Substitutions in a minibinder against a SnoaL-like protein

The target is a SnoaL-like domain-containing protein from Helotiales, possibly a single domain of it: MAKSKTSEEVSVLAAIQSFSDAIKENSAESLRSLTLSSGSCTRTGINPSSHVNISQAELVGYISDAAKYGDIEGRFDPDEALVKVDGDLAMVWTAWTSFKAGEMTHKGRIVFVLAKSKDDGKWLIVSMPITWSPFE

The starting design is a 74-residue minibinder: PSKEEKEKNRQEFLEKMKEEGKEILKLSEEGDKEADDRLVFIAIFYADAAGLPFDPDKYTIKEIRKILKEEFGI

Structure prediction before any mutation:
């Protein structure tokens, strides 16, 4: 028996959809507004030496520059995503796929960690650990 | 953007990643561990733009430096 999502769960998933939309629209301003610049983007690898980290500001810069040459997109299925909310903290566990010009280039699993902003009540992505590999 | 404009932008991105990659590669070779992490991300984004296969899980950082120099021309 499936349970419906709460309004906060819907709001959290909408923030992730906005992040996906901002990539597709090549909106660096939107990407920056949706992410904490000092937050981390960690790519996990197989070995301890292959776990690597950059700031979300650095990742946004790379994504924004890459978007200028290709129709890039990151997608997830909100109906299959696991979302948890407790007060002003949320997480989303989901498959994430990357596309260029409509063709899948990478796939993986991402955890979005979000915090609710006191200033405007919007959900801000504060980290996004990911395993993410070329699609073959 | 037009097909021609996208291709121009791709070439500009590749050049930008090469320039950044050369600086970061130098720091990585000097033992800067934050540079190692950044170098892996540079390799991922460069390979994607260049249409080259690259899976960072298959390589040590030393091997990634070699790939950047010998296969990516960085």
């Amino acid at each position: 028996m499936a349970k419906s999502k709460t309004s906060e769960e819907v709001s959290v998933l909408a923030a992730i959809q906005s992040f996906s939309d901002a990539i597709k629209e090549n909106s660096a301003e939107s990407l920056r507004s949706l992410t904490l610049s000092s937050g981390s983007c960690t790519r996990t690898g197989i070995n301890p030496s292959s776990h690597v980290n950059i700031s979300q500001a650095e990742l946004v810069g790379y994504i924004s520059d890459a978007a200028k040459y290709g129709d890039i997109e990151g997608r997830f299925d909100p109906d299959e995503a696991l979302v948890k909310v407790d007060g002003d903290l949320a997480m989303v566990w989901t498959a994430w796929t990357s596309f260029k010009a409509g063709e899948m280039t990478h796939k993986g699993r991402i955890v979005f960690v979000l915090a609710k902003s006191k200033d405007d009540g919007k959900w801000l992505i504060v980290s996004m650990p990911i395993t993410w590999s070329p699609f073959e | 953007p037009s097909k021609e404009e996208k291709e121009k932008n791709r070439q500009e991105f590749l050049e930008k990643m090469k320039e950044e990659g050369k600086e970061i590669l130098k720091l990585s070779e000097e033992g800067d561990k934050e540079a190692d992490d950044r170098l892996v991300f540079i390799a991922i984004f460069y390979a994607d733009a260049a249409g080259l296969p690259f899976d960072p899980d298959k390589y040590t950082i030393k091997e990634i430096r070699k790939i950047l120099k010998e296969e990516f021309g960085i």

The site spans a helical face of the target bearing E58, L59, Y62, D65, K68 and Y69, strands bearing R43, V52, N53, I54, K100 and W132, and a loop around I46. The binder meets it with two helices and the loop that follows them. All structures and binding effects described here are computed, and none has been measured. Each trial alters the best design so far, the incumbent, and residues belong to the binder unless assigned to the target.

1. What does K58L do to a loop lysine that only grazes target E136? Predicted affinity is about the same, and the starting design remains the incumbent. Leucine finds no steady partner, while neighboring D57 gains contact with target G45. The lysine's charge probably contributes little.

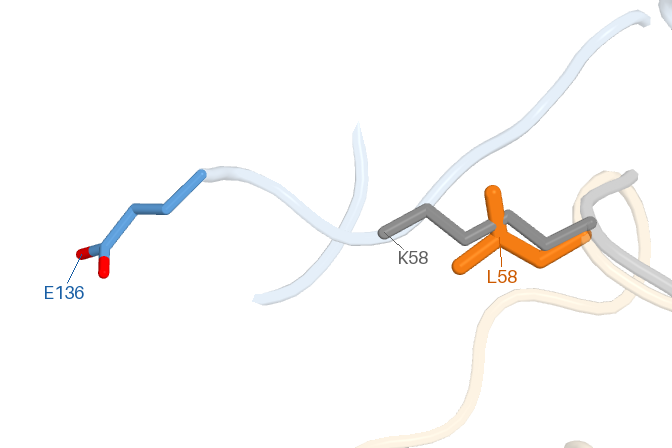
K58L near target E136, with the old side chain in gray, the new one in orange and target residues in blue. Each close-up shows one of several predicted models, with close polar atoms joined by dashes; a bond that most other predictions lack is treated as absent in the text.

2. D57 forms a salt bridge with target R43 and rests against target I46, so what follows when D57N removes its charge? The substitution is predicted to be harmless, but without a gain it is not kept. Asparagine only brushes target G45, I46 and S133, and I44 loses contact with target W132. The salt bridge seems dispensable, perhaps because water competes well for such charges.

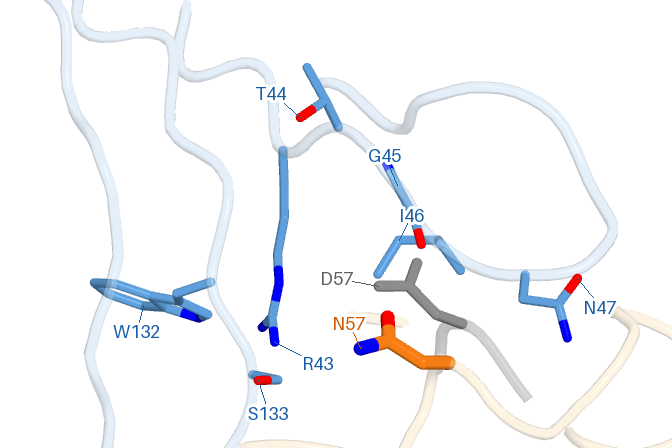
D57N with target R43, G45, I46 and S133.

3. How does P56L fare, replacing a loop proline that lies against target R43? It comes out behind in the prediction and is dropped. Leucine still reaches R43, but E20 and R38 lose contacts with target Y62, and F45 with target I63. Proline restricts the backbone, so it may help position the binder well beyond its own contact.

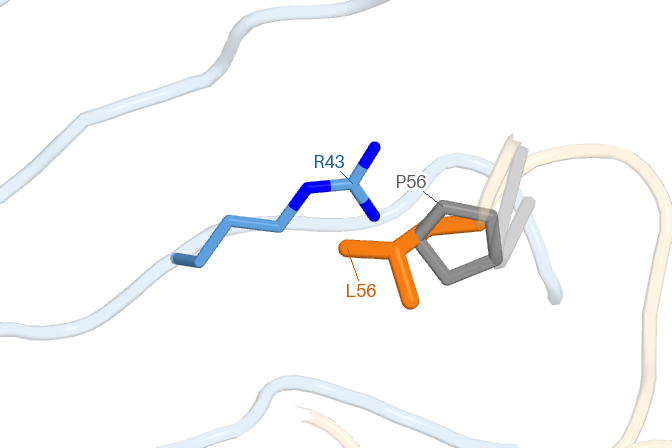
P56L beside target R43.

4. In helix 2, F41 sits on target V52 and I54, and A49 on target Y69. What comes of F41K+A49G? Predicted affinity is far lower, and the pair is discarded. The variant cannot be placed on the target with confidence, so its contacts are unknown. Lysine is poorly suited to a hydrophobic patch and glycine tends to weaken helices, but either or both could be responsible.

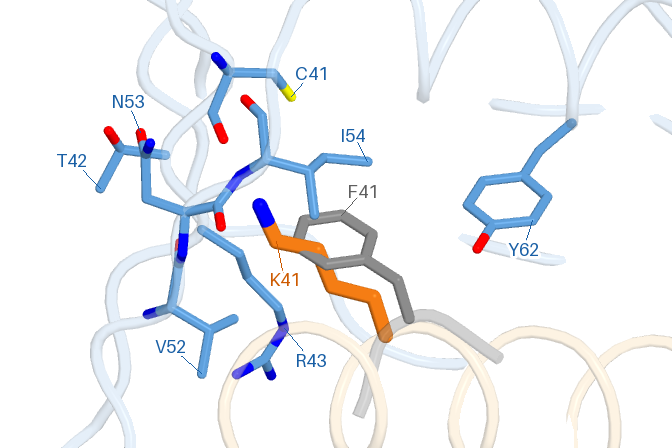
F41K, with the variant superimposed on the earlier design's pose, near target V52, N53 and I54.

5. E20, in helix 1, touches target Y62 and hydrogen-bonds to it. What happens when E20D shortens it by one carbon? The prediction comes out level, and the incumbent stays. Aspartate makes no lasting target contact, and the R38 hydrogen bond to Y62 also goes, along with the contact between F45 and target I63. These polar links to the tyrosine appear to be worth little.

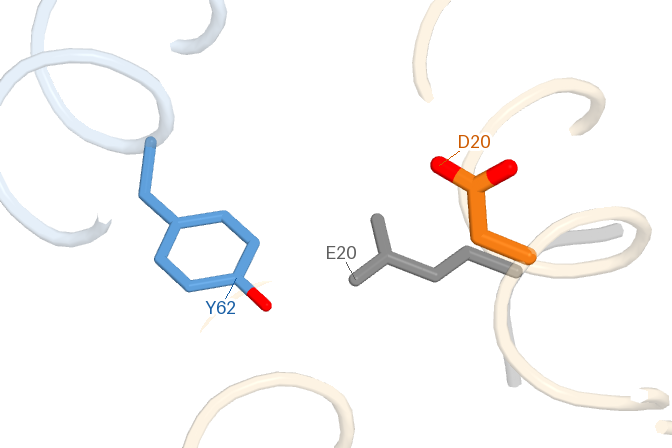
E20D near target Y62.

6. What is the effect of R10T, where a helix 1 arginine lies against target Y69? It is predicted to be harmful and is set aside. Threonine hardly reaches the ring. Although Y59 gains a backbone hydrogen bond to target S49, K6 loses contact with Y69, N9 stops packing against target K68, and D48 loses its salt bridge to target K100. The arginine may steady this end of the interface.

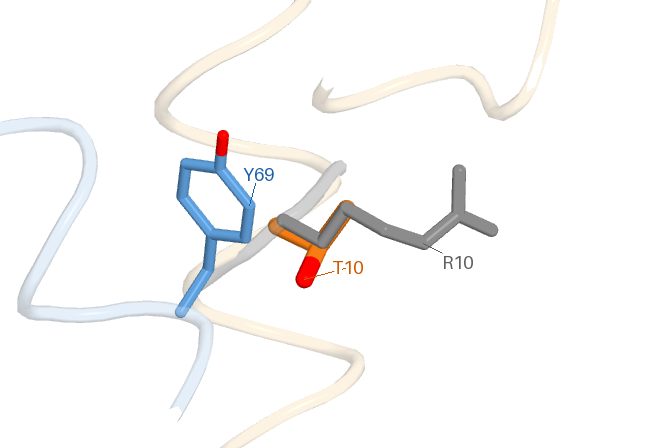
R10T beside target Y69.

7. How does K58R compare, keeping the positive charge on the residue that skims target E136? Predicted affinity is essentially unchanged, so lysine stays. Arginine makes the same glancing contact. With leucine also tolerated, position 58 looks peripheral.

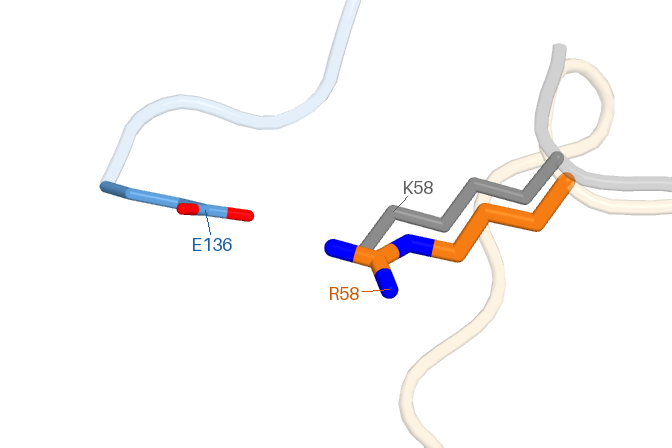
K58R near target E136.

8. What if E20M puts a nonpolar chain in place of the glutamate that touches and hydrogen-bonds to target Y62? The two designs come out even in the prediction, and E20 is retained. Methionine lies against the tyrosine, but the hydrogen bonds to it from positions 20 and 38 are gone. Since aspartate fares similarly without a steady contact, this position seems to demand no particular interaction.

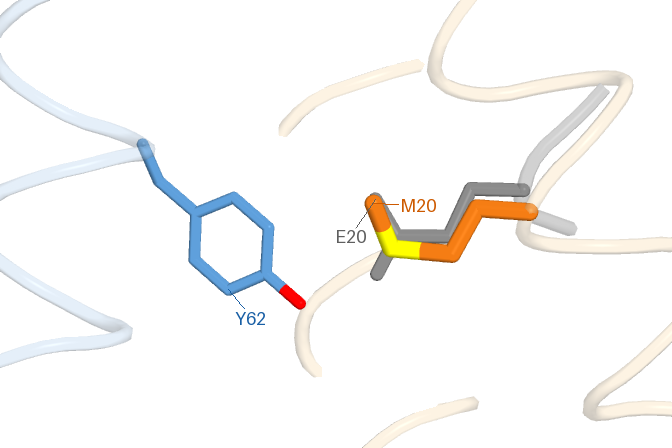
E20M beside target Y62.

9. F45, in helix 2, nestles among target L59, Y62, I63 and A66. What does the small, polar side chain of F45N do here? It is predicted to be harmless, though it does not displace the incumbent. Asparagine gives up those contacts and merely grazes target Y69, and D37 and R38 lose hydrogen bonds to the target. Meanwhile F13 picks up target Y62, and V40 and P56 pick up target S50. This repacking may compensate, so a residue with extensive contacts need not be essential.

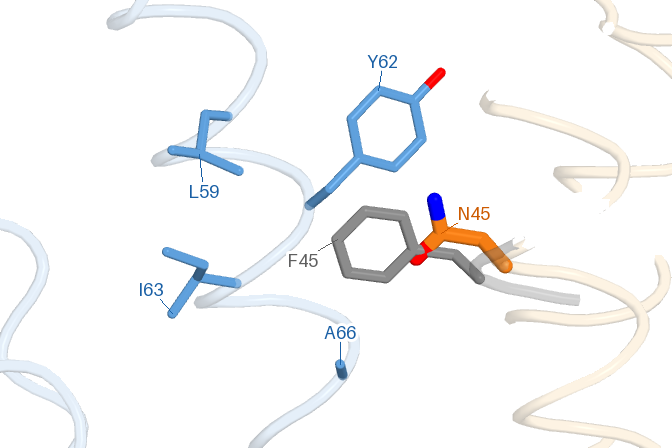
F45N among target L59, Y62, I63 and A66.

10. R38 forms a salt bridge with target E58 and a hydrogen bond with target Y62, while E71, in helix 3, has no steady target contact. What does R38K+E71K bring? Predicted affinity is higher, and this variant becomes the incumbent. K38 keeps the salt bridge without the hydrogen bond, and K71 also stays clear of the target. The contacts do not explain the gain, and neither substitution can be credited alone.

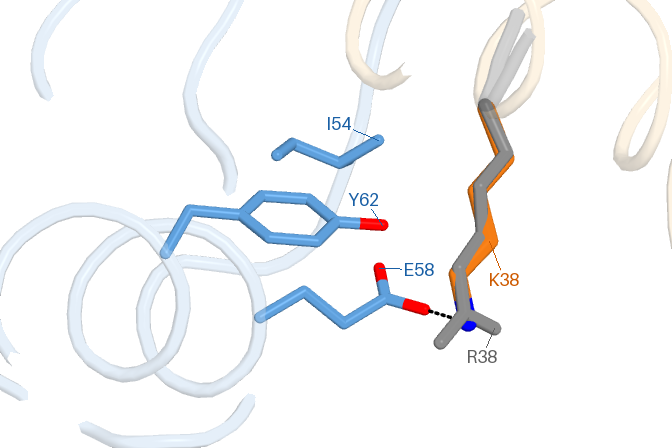
R38K with target I54, E58 and Y62.

11. K38 now pairs with target E58, while D48 hydrogen-bonds to target Y69 and holds target K100 through a salt bridge and a backbone hydrogen bond. How does K38R+D48E fare? The prediction shows no real difference, so K38 and D48 remain. Arginine keeps E58 and regains target Y62, while glutamate keeps K100, loses its bond to Y69 and reaches target T105. Preserving both charge pairs may be enough, although opposing effects could also cancel.

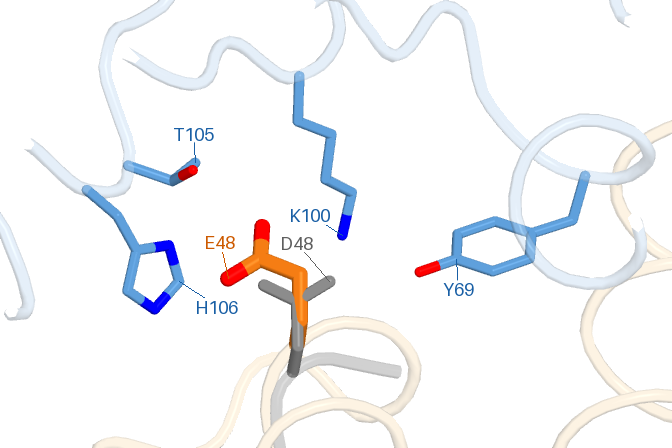
D48E with target Y69, K100, T105 and H106.

12. N9, in helix 1, touches target K68 and Y69 and hydrogen-bonds to the K68 backbone. What happens with N9F? It is predicted to be helpful and is carried forward. Phenylalanine retains only the packing against K68, and D48 loses its hydrogen bond to Y69. An aromatic ring can cover the nonpolar stem of a lysine, and phenylalanine suits a helix better than asparagine, either of which might outweigh the lost bonds.

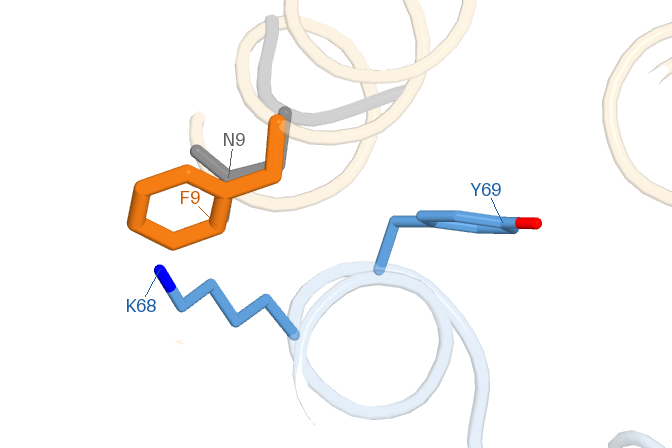
N9F beside target K68 and Y69.

13. What does K33L change, given that this helix 2 lysine scarcely meets target H51? The variant comes out behind in the prediction and is not kept. Leucine has no steady target contact, and D57 trades contact with target G45 for a hydrogen bond to target S133. These small shifts offer no clear explanation, though an exposed position may prefer a charged residue.

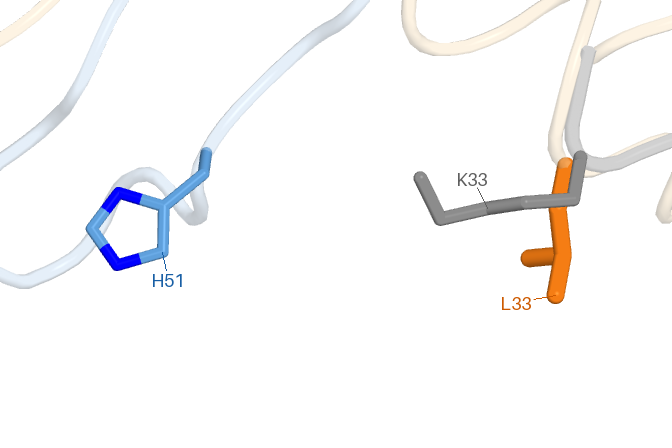
K33L near target H51.

14. With R10 still lying against target Y69, how does the hydrophobic substitution R10L perform? Predicted affinity is lower, and arginine stays. Leucine does pack against the tyrosine, and F13 gains target A66, so lost contact is not the explanation. Threonine and leucine both lack arginine's length and positive charge, which may suit the aromatic ring or support the binder's own helix.

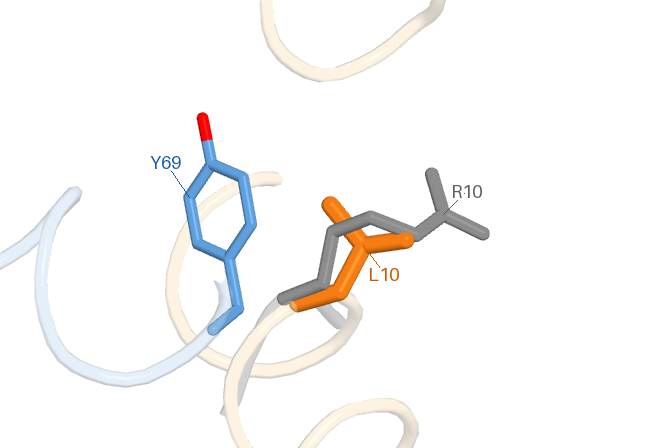
R10L beside target Y69.

15. D37 touches target V52 and N53 and hydrogen-bonds to the N53 backbone, while I44 rests on target W132. What results from D37L+I44M? The pair is predicted to be very harmful and is dropped. Leucine adds target H51 but loses the hydrogen bond, and methionine adds target R43. F41 now reaches target L59 and Y62, while F45 loses L59 and target I63. Helix 2 may be seated less well, but the blame cannot be divided between the substitutions.

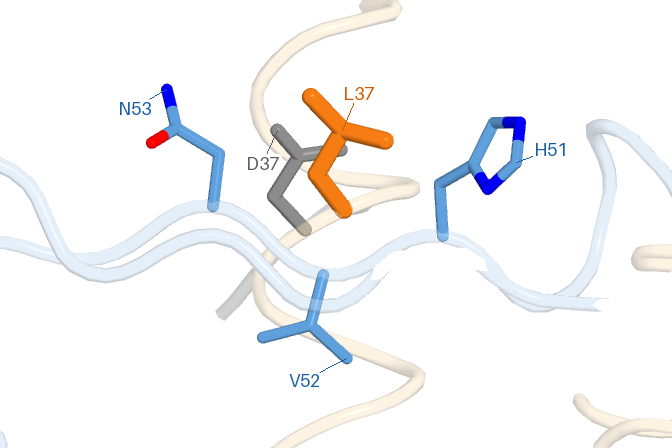
D37L with target H51, V52 and N53.

16. What follows from D55A, which trims a loop aspartate lying against target P134? It comes out behind in the prediction, leaving the incumbent in place. Alanine has no steady partner, and D57 loses contact with target G45 along with its hydrogen bonds to target S50 and the I46 backbone. Aspartate before proline often stabilizes a turn, so D55 may help hold the loop in shape.

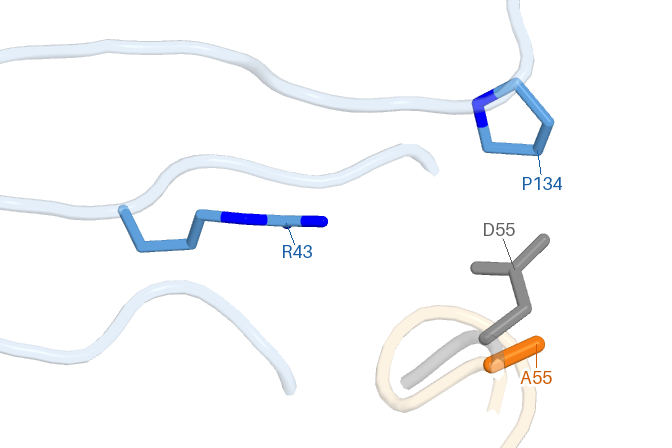
D55A near target R43 and P134.

17. M17, in helix 1, lies against target Y62, so what does M17L do? Predicted affinity is higher, making this the new incumbent. Leucine keeps the contact, F13 gains Y62 and target A66, and E20 packs against Y62 again, although F45 loses target I63 and A49 eases off target Y69. The less flexible leucine may seat helix 1 more snugly around Y62.

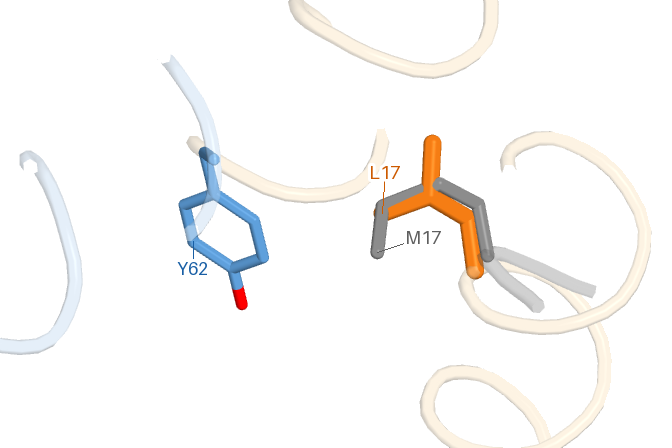
M17L beside target Y62.

18. A49 now makes only faint contact with target Y69. What happens when A49L enlarges it? The variant comes out far behind in the prediction and is discarded. Leucine does reach the tyrosine, but F13 loses its contact with that ring. The added bulk probably crowds the space where both binder helices meet Y69.

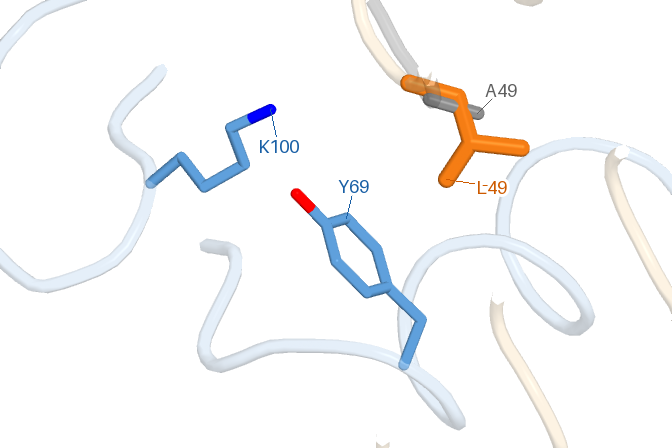
A49L with target Y69 and K100.

The best design is the incumbent from trial 17, carrying N9F+M17L+R38K+E71K. It comes out far ahead of the starting design in the prediction, with a confidently modelled interface: PSKEEKEKFRQEFLEKLKEEGKEILKLSEEGDKEADDKLVFIAIFYADAAGLPFDPDKYTIKEIRKILKEKFGI

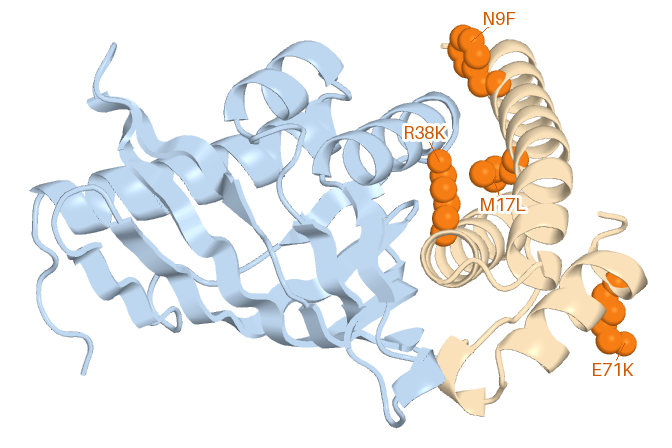
The whole final complex, with the target in pale blue, the binder in pale orange and the side chains that differ from the start as orange spheres.

What does this target want from a binder? On its helical face, the predictions favor nonpolar cover from helix 1: phenylalanine at 9 against target K68 and leucine at 17 against target Y62, with F13 spanning Y62 to Y69. They prefer arginine at 10 beside target Y69, and a small residue at 49.

On the target's strands, the favored design keeps V40 and F41 against V52, I44 against W132 and D37 bonded to the N53 backbone, although none of these binder residues is tested alone. It also pairs K16, K38 and D48 with target D65, E58 and K100, respectively. In the binder's loop, the predictions favor D55 and P56, while positions 57 and 58, like 20 and 45 in the helices, tolerate the replacements tried.

The predictions argue against bulk at 49, threonine or leucine at 10, leucine at 33 or 56, alanine at 55, and the pairs F41K+A49G and D37L+I44M. Added hydrophobic contact is no guarantee of higher predicted affinity, and it seems to pay only where the neighboring side chains have room for it.